How does an antibody grip a site made mostly of loops, where exposed backbone and small side chains lie among charged groups? It has to satisfy polar atoms that give up their water while fitting closely against a few nonpolar patches. That is the problem posed by this head decoration protein from Comamonas.

Target sequence: MADQLYPKGKEKILRAQVNFDNDTIKAVLVSSDYAFAGAHEFLTHLGAAVVGEAVALANKSSVNGAFGADDPLFLALPAGQTAKAMVVYKDTGVAGTSALLGYFDNITGFPAVTNGGDLLVRISTGPYRLFSL

Starting antibody Fv: VH: EVQLQESGPSLVKPSQTLSLTCSVTGDSVTNQNWSWIRKFPGNKLEYMGYILTDGTTSYHPSLKSRISITRDTSKNQHYLQLSSVTTEDTATYYCANTYLKYWGEGTLVTVSA VL: DIVLTQSPATLSVTPGDSVSLSCRASQSIYKFFHWYQQKSHESPRLLIKYASTRNSGIPSRFSGSGSGTDFTLSINSVETEDFGMYFCQQNVDLPVTFGGGTKLEIK

Modelled complex:
Amino acid sequence: MADQLYPKGKEKILRAQVNFDNDTIKAVLVSSDYAFAGAHEFLTHLGAAVVGEAVALANKSSVNGAFGADDPLFLALPAGQTAKAMVVYKDTGVAGTSALLGYFDNITGFPAVTNGGDLLVRISTGPYRLFSL
Amino acid sequence: EVQLQESGPSLVKPSQTLSLTCSVTGDSVTNQNWSWIRKFPGNKLEYMGYILTDGTTSYHPSLKSRISITRDTSKNQHYLQLSSVTTEDTATYYCANTYLKYWGEGTLVTVSA
Amino acid sequence: DIVLTQSPATLSVTPGDSVSLSCRASQSIYKFFHWYQQKSHESPRLLIKYASTRNSGIPSRFSGSGSGTDFTLSINSVETEDFGMYFCQQNVDLPVTFGGGTKLEIK
């Protein structure tokens, strides 16, 4: 599986319904029980595959069409699961209206077995950062 | 720290419009998603709706024809309006953010002739 | 609408007792499920988010478990400050809904 943006998320970006500077943008880890699909639109599509708690992305940037943030630190992940990918979404406070934006499985060390400890995901410092439009 | 405070009338007559203000301190009103919740006599809680940072609103279906949530960036406030009230709208009204971590103190509104 | 059914409606205990409160959802809400405490004359306070994660500042005697449709809030060794109302809440779908509450009271 390769890193990609959700088609429905891209529609919302094109319609100016996502403001990466001002909106709450979160990252969450998912297990292999979730498979990316082009029709997936909302956080509820991740279902029971969510691993641990989502992290709000901090110090976000949008330079030359590349979106970046500080490296998210996923705290105290439940032991004995596997993080297959990271999903980025706009958080509204309701899963059924929180728009999925990106799916990232090309992460160093993924799939990662969780052990009750913390997991840091590093965001590229290159020109394309987390994703580029 | 984000702090929220409701204000408005404590008594409203049937058929009037209930108007409440939520004053936000510790953050800009445009930096979070805000919601209104009410608690009826008998401890039943109802989520009334929200306003997102881009101004998009969503309302409880039973209230959709009567409710409006708006905001004013110059005053750092957001507002609830509920038209055509009845005695069944008597409740304690809370403002909160949409993930319900920050709550106002609540204000009791009685709808009575 | 997703209905959350809390039981029992009232739980009378002596300080020091350990208790469990139940909340059942009418359809799967995965872990988009949260517990709140509301003491007399106070606003609701978030206790447990996403079924099992304690909110910052919440004592370790509070714990949550469950996923899907069946959820439990456990309080080990109830303290006098714990008496009040407890509500469950789902934010998987609109409208956001709350359970009817469990009153925890002194025996």

Residues marked VH or VL belong to the binder's heavy or light chain, and all others belong to the target. Numbering is sequential along each chain. Every structure and outcome here is a model prediction, and experiments might show something different. Each trial is compared with the baseline, the best design so far.

## Trial 1: VL Asn91Met

VL Asn91, in CDR-L3, hydrogen-bonds to the backbone of Gly93 and, through its own backbone, to Ala95. How does Asn91Met alter the interaction?

The predicted interaction is diminished. Methionine keeps the Ala95 bond but only rests against Gly93. Although VH Tyr99 gains contacts with Asp91 and Gly93, they apparently cannot repay the lost hydrogen bond.

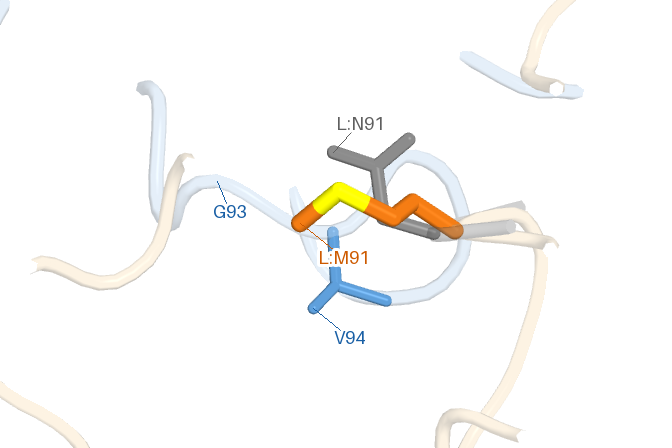
VL Asn91Met near Gly93 and Val94, with the old side chain gray, the new one orange and target residues blue. These views use one predicted model apiece and draw its polar contacts as dashes; the text goes by what most predictions agree on, which may be fewer bonds.

## Trial 2: VH Asp54Trp

VH Asp54, in CDR-H2, forms a salt bridge with Lys90. With Asp54Trp, would the complex be more or less stable?

It is predicted to be about equally stable. Tryptophan gives up the bridge and lies against Asn19 and Asn22, while VH Tyr99 again engages Asp91 and Gly93. The gains may offset the loss, so aspartate stays.

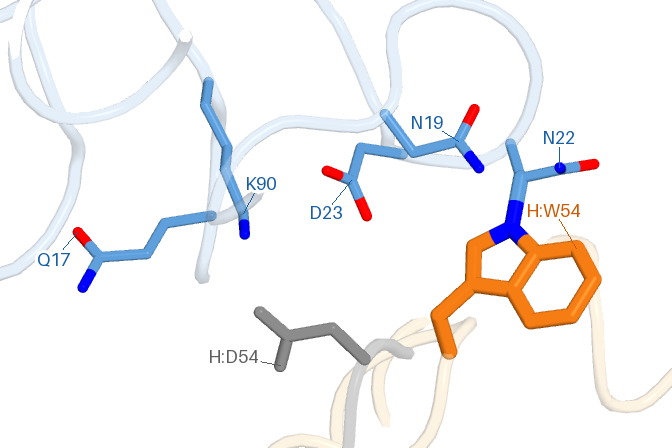
VH Asp54Trp with Asn19, Asn22, Asp23 and Lys90.

## Trial 3: VL Val96Phe

VL Val96, in CDR-L3, only grazes Val94. Is the Val96Phe variant expected to keep, gain or lose binding?

It is expected to lose a great deal. No reliable bound arrangement emerges, so contacts cannot explain the result. Possibly the ring needs more room than this position offers.

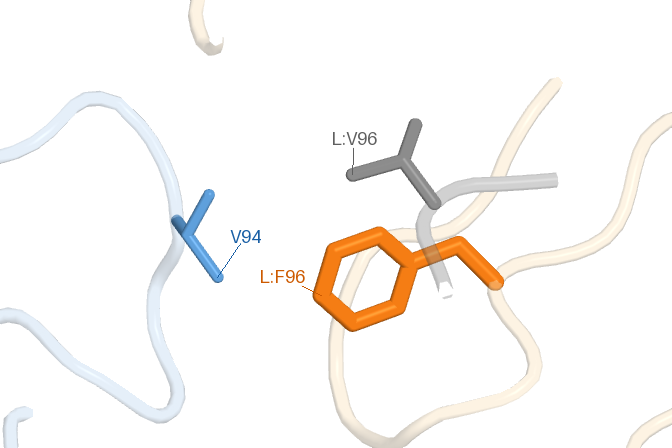
VL Val96Phe beside Val94.

## Trial 4: VL Val96Arg

What does Val96Arg, a flexible, charged replacement for the same VL valine at the edge of Val94, do to the interaction?

The modelled interaction is greatly diminished, and the binder's placement is again uncertain. Phenylalanine and arginine differ in chemistry but are both much larger than valine, which suggests a limit on size.

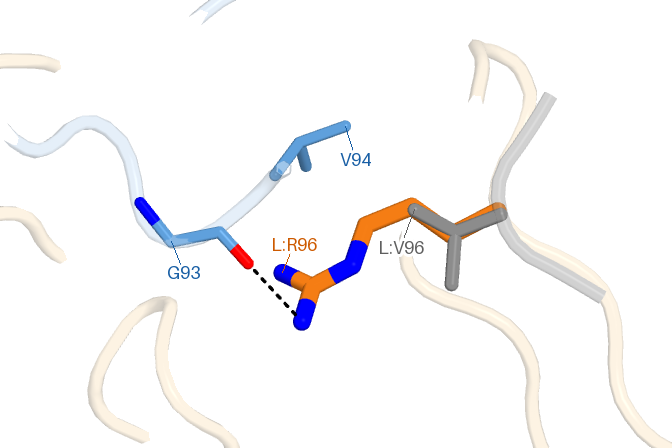
VL Val96Arg near Gly93 and Val94.

## Trial 5: VL Phe32Tyr

VL Phe32, in CDR-L1, sits against Leu43 and Ala95. Would Phe32Tyr make the complex more or less stable?

More stable, by prediction, and this becomes the baseline. The ring keeps both partners. Elsewhere, VH Tyr99 gains hydrogen bonds to Lys26 and Asp91, while VL Val92 loses touch with Thr44. The added hydroxyl has no evident target partner, so the benefit may be indirect.

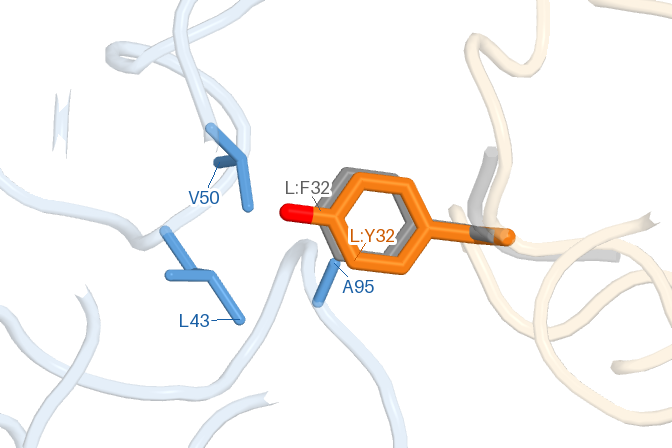
VL Phe32Tyr with Leu43, Val50 and Ala95.

## Trial 6: VL Lys31Arg

VL Lys31, in CDR-L1, has no lasting contact with the target. Should Lys31Arg keep, gain or lose binding?

It is predicted to keep about the same binding. Arginine preserves the charge and also finds no regular partner, so the baseline stands.

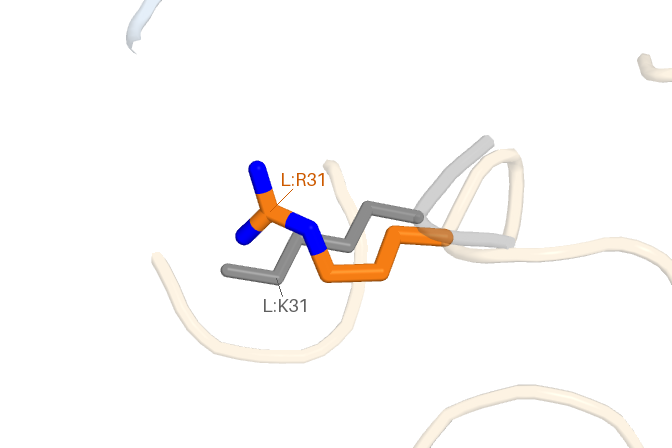
VL Lys31Arg, with no target residue near enough to draw.

## Trial 7: VL Ser52Thr

VL Ser52, in CDR-L2, makes no persistent target contact. How does Ser52Thr affect the interaction?

It leaves the computed interaction essentially unaltered. Threonine's extra methyl group seems to have nothing on the target within reach, and serine stays.

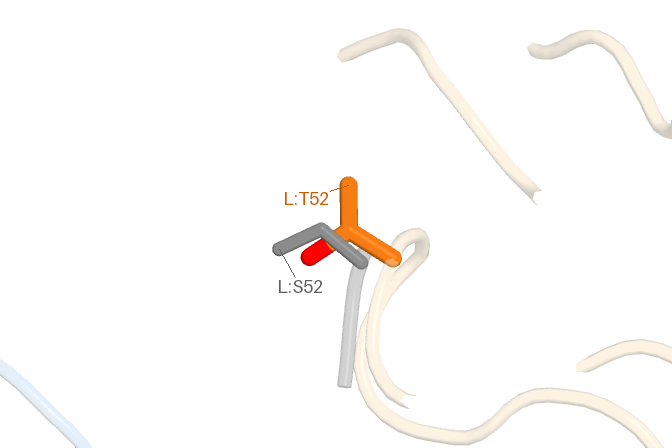
VL Ser52Thr, with no target residue in drawing range.

## Trial 8: VL Tyr30Ser

VL Tyr30, in CDR-L1, covers Gly47 and Ala48. Is the complex more or less stable with Tyr30Ser?

The modelled complex is less stable. Serine only brushes these residues. Glycine and alanine leave their backbone accessible to a broad ring, and losing that cover probably explains the decline.

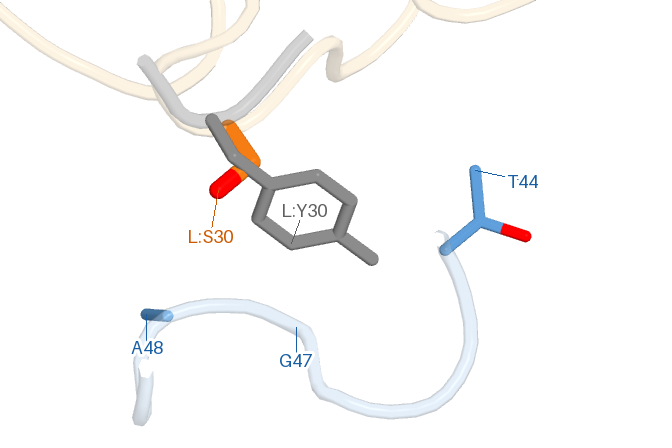
VL Tyr30Ser with Thr44, Gly47 and Ala48.

## Trial 9: VH Thr30Ser

VH Thr30, in CDR-H1, makes glancing contact with Asn22. Does Thr30Ser keep, gain or lose binding?

Predicted binding holds roughly level. Serine drops even that light touch, which presumably contributed little. The baseline is unchanged.

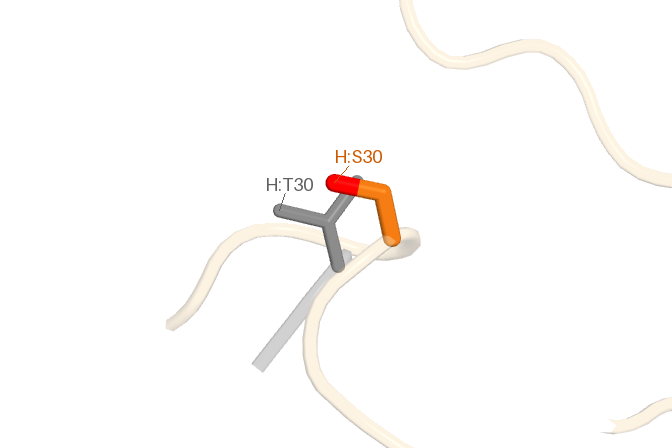
VH Thr30Ser, with no target residue close enough to show.

## Trial 10: VL Leu94Ala

VL Leu94, in CDR-L3, nestles against Val94 and Thr97. How does Leu94Ala change the interaction?

The computed interaction is diminished. Alanine scarcely reaches Val94 and no longer meets Thr97, and VH Tyr50 also loses contact with Val94. Leucine likely holds together a small hydrophobic cluster that involves both binder chains.

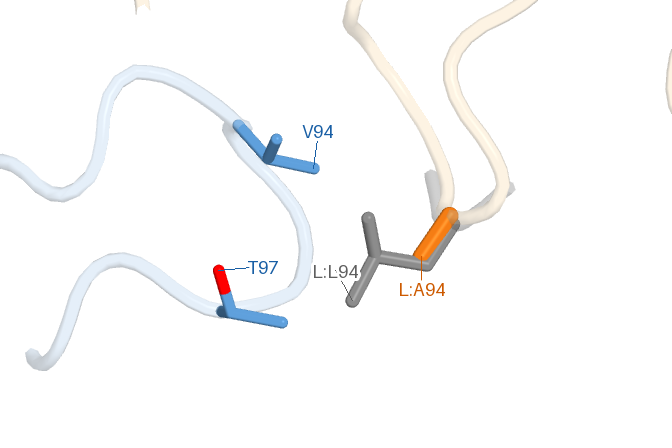
VL Leu94Ala with Val94 and Thr97.

## Trial 11: VH Tyr99His

VH Tyr99, in CDR-H3, hydrogen-bonds to Lys26 and Asp91 and presses against both, as well as Gly93. Would Tyr99His leave the complex more or less stable?

Far more stable in the prediction, making this the new baseline. Histidine keeps the hydrogen bonds and the fit against Asp91 and Gly93. Packing against Lys26 disappears, as does that between VL Tyr50 and Glu53. These contacts do not explain so large a gain. Perhaps the compact ring, able to both donate and accept hydrogen bonds, serves the oppositely charged pair with less strain.

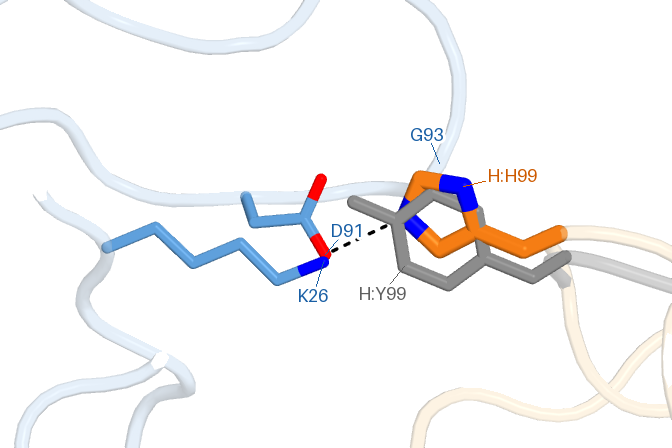
VH Tyr99His with Lys26, Asp91 and Gly93.

## Trial 12: VH Thr98Met

VH Thr98, in CDR-H3, hydrogen-bonds to the backbone of Thr92. Is Thr98Met likely to keep, gain or lose binding?

Predicted binding falls sharply. Methionine lies against Thr92 and Gly93 without that bond. VH Tyr50 loses its hold on Val94 and Thr97, and VH Thr53 swaps a hydrogen bond to the Asn22 backbone for one to Asp23. The longer chain seems both to remove a polar anchor and to unsettle CDR-H2.

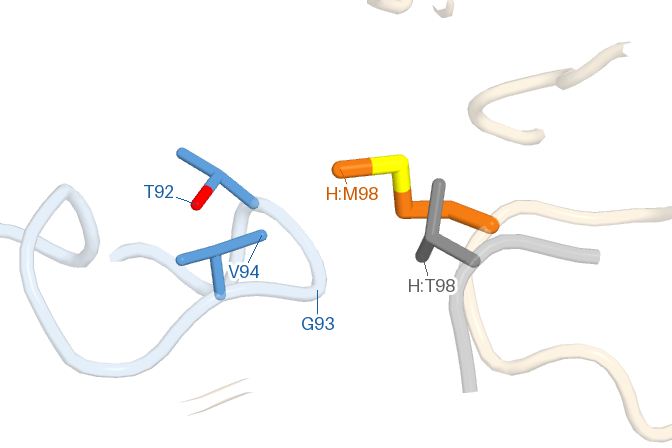
VH Thr98Met with Thr92, Gly93 and Val94.

## Trial 13: VL Lys31Arg

VL Lys31 still lacks a regular target partner. How does Lys31Arg alter the interaction now that the baseline carries VH His99?

The predicted interaction is about the same. This time arginine reaches Val50 and hydrogen-bonds to the backbone of Gly52. Immobilizing a flexible side chain may cost as much as these contacts return, and lysine stays.

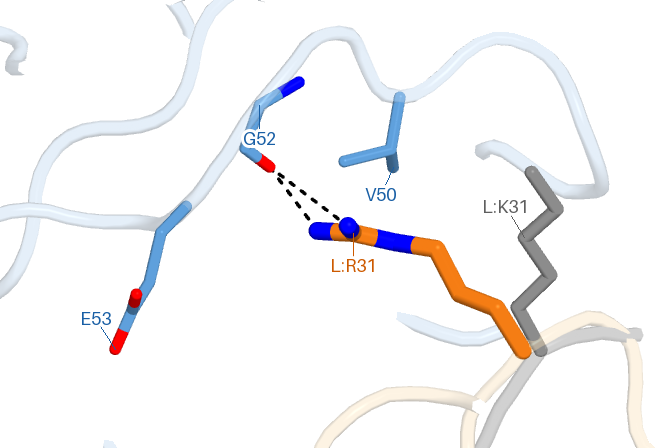
VL Lys31Arg with Val50, Gly52 and Glu53.

## Trial 14: VL Ser52Thr

VL Ser52 also remains clear of the target. On the present baseline, does Ser52Thr make the complex more or less stable?

Computed stability hardly moves. Threonine again forms no lasting contact, the probable reason for its lack of effect, and it is not adopted.

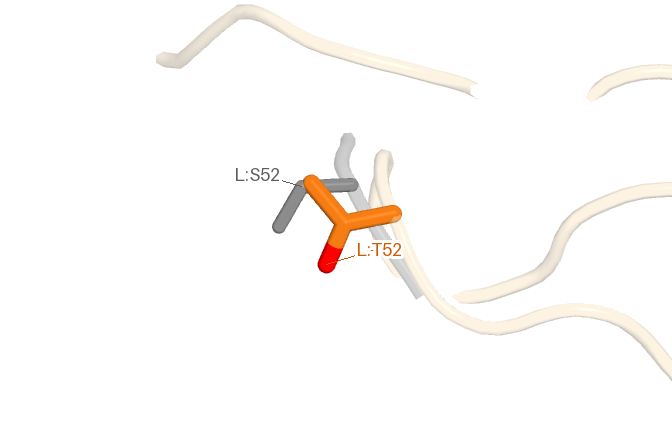
VL Ser52Thr, with no target residue near enough to appear.

## Trial 15: VL Val92Tyr

VL Val92, in CDR-L3, meets the target through a backbone-to-backbone hydrogen bond with Gly96. Should Val92Tyr keep, gain or lose binding?

It is expected to gain binding and becomes the baseline. Tyrosine preserves the bond and sets its ring against Thr44. The longer reach plausibly helps by restoring the contact that valine lost in trial 5.

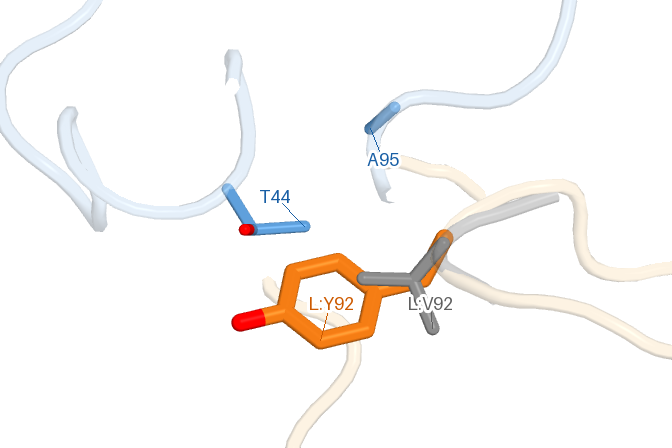
VL Val92Tyr with Thr44 and Ala95.

## What this target wants

The best design combines VL Phe32Tyr + VH Tyr99His + VL Val92Tyr. It has a confidently modelled interface and is predicted to bind far better than the start.

Final sequence: VH: EVQLQESGPSLVKPSQTLSLTCSVTGDSVTNQNWSWIRKFPGNKLEYMGYILTDGTTSYHPSLKSRISITRDTSKNQHYLQLSSVTTEDTATYYCANTHLKYWGEGTLVTVSA VL: DIVLTQSPATLSVTPGDSVSLSCRASQSIYKYFHWYQQKSHESPRLLIKYASTRNSGIPSRFSGSGSGTDFTLSINSVETEDFGMYFCQQNYDLPVTFGGGTKLEIK

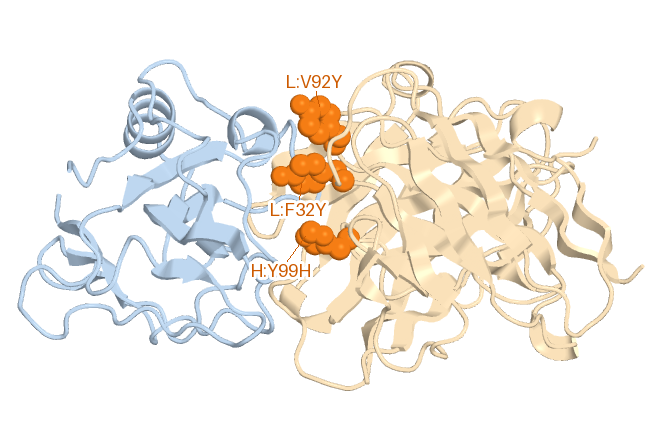
The whole final complex, with the target pale blue, the binder pale orange and the side chains that differ from the start as orange spheres.

The predictions favor compact polar side chains along the loop from Asp91 to Thr97. VH Thr98 and VL Asn91 bond to its backbone, as does the untested VH Asn33, while VH His99 bridges Asp91 and Lys26. Val94 and Thr97 suit the nonpolar bulk of VL Leu94, supported by VH Tyr50.

Beside this loop, the predictions favor tyrosine rings: VL Tyr30 over Gly47 and Ala48, VL Tyr32 against Leu43 and Ala95, and VL Tyr92 against Thr44. VH Asp54's salt bridge to Lys90 appears replaceable, and conservative changes at VH 30, VL 31 and VL 52 matter little.

The changes to avoid, on these predictions, are replacing VH Thr98 or VL Asn91 with a nonpolar chain such as methionine, shrinking VL Tyr30 or VL Leu94, and putting a large side chain at VL 96.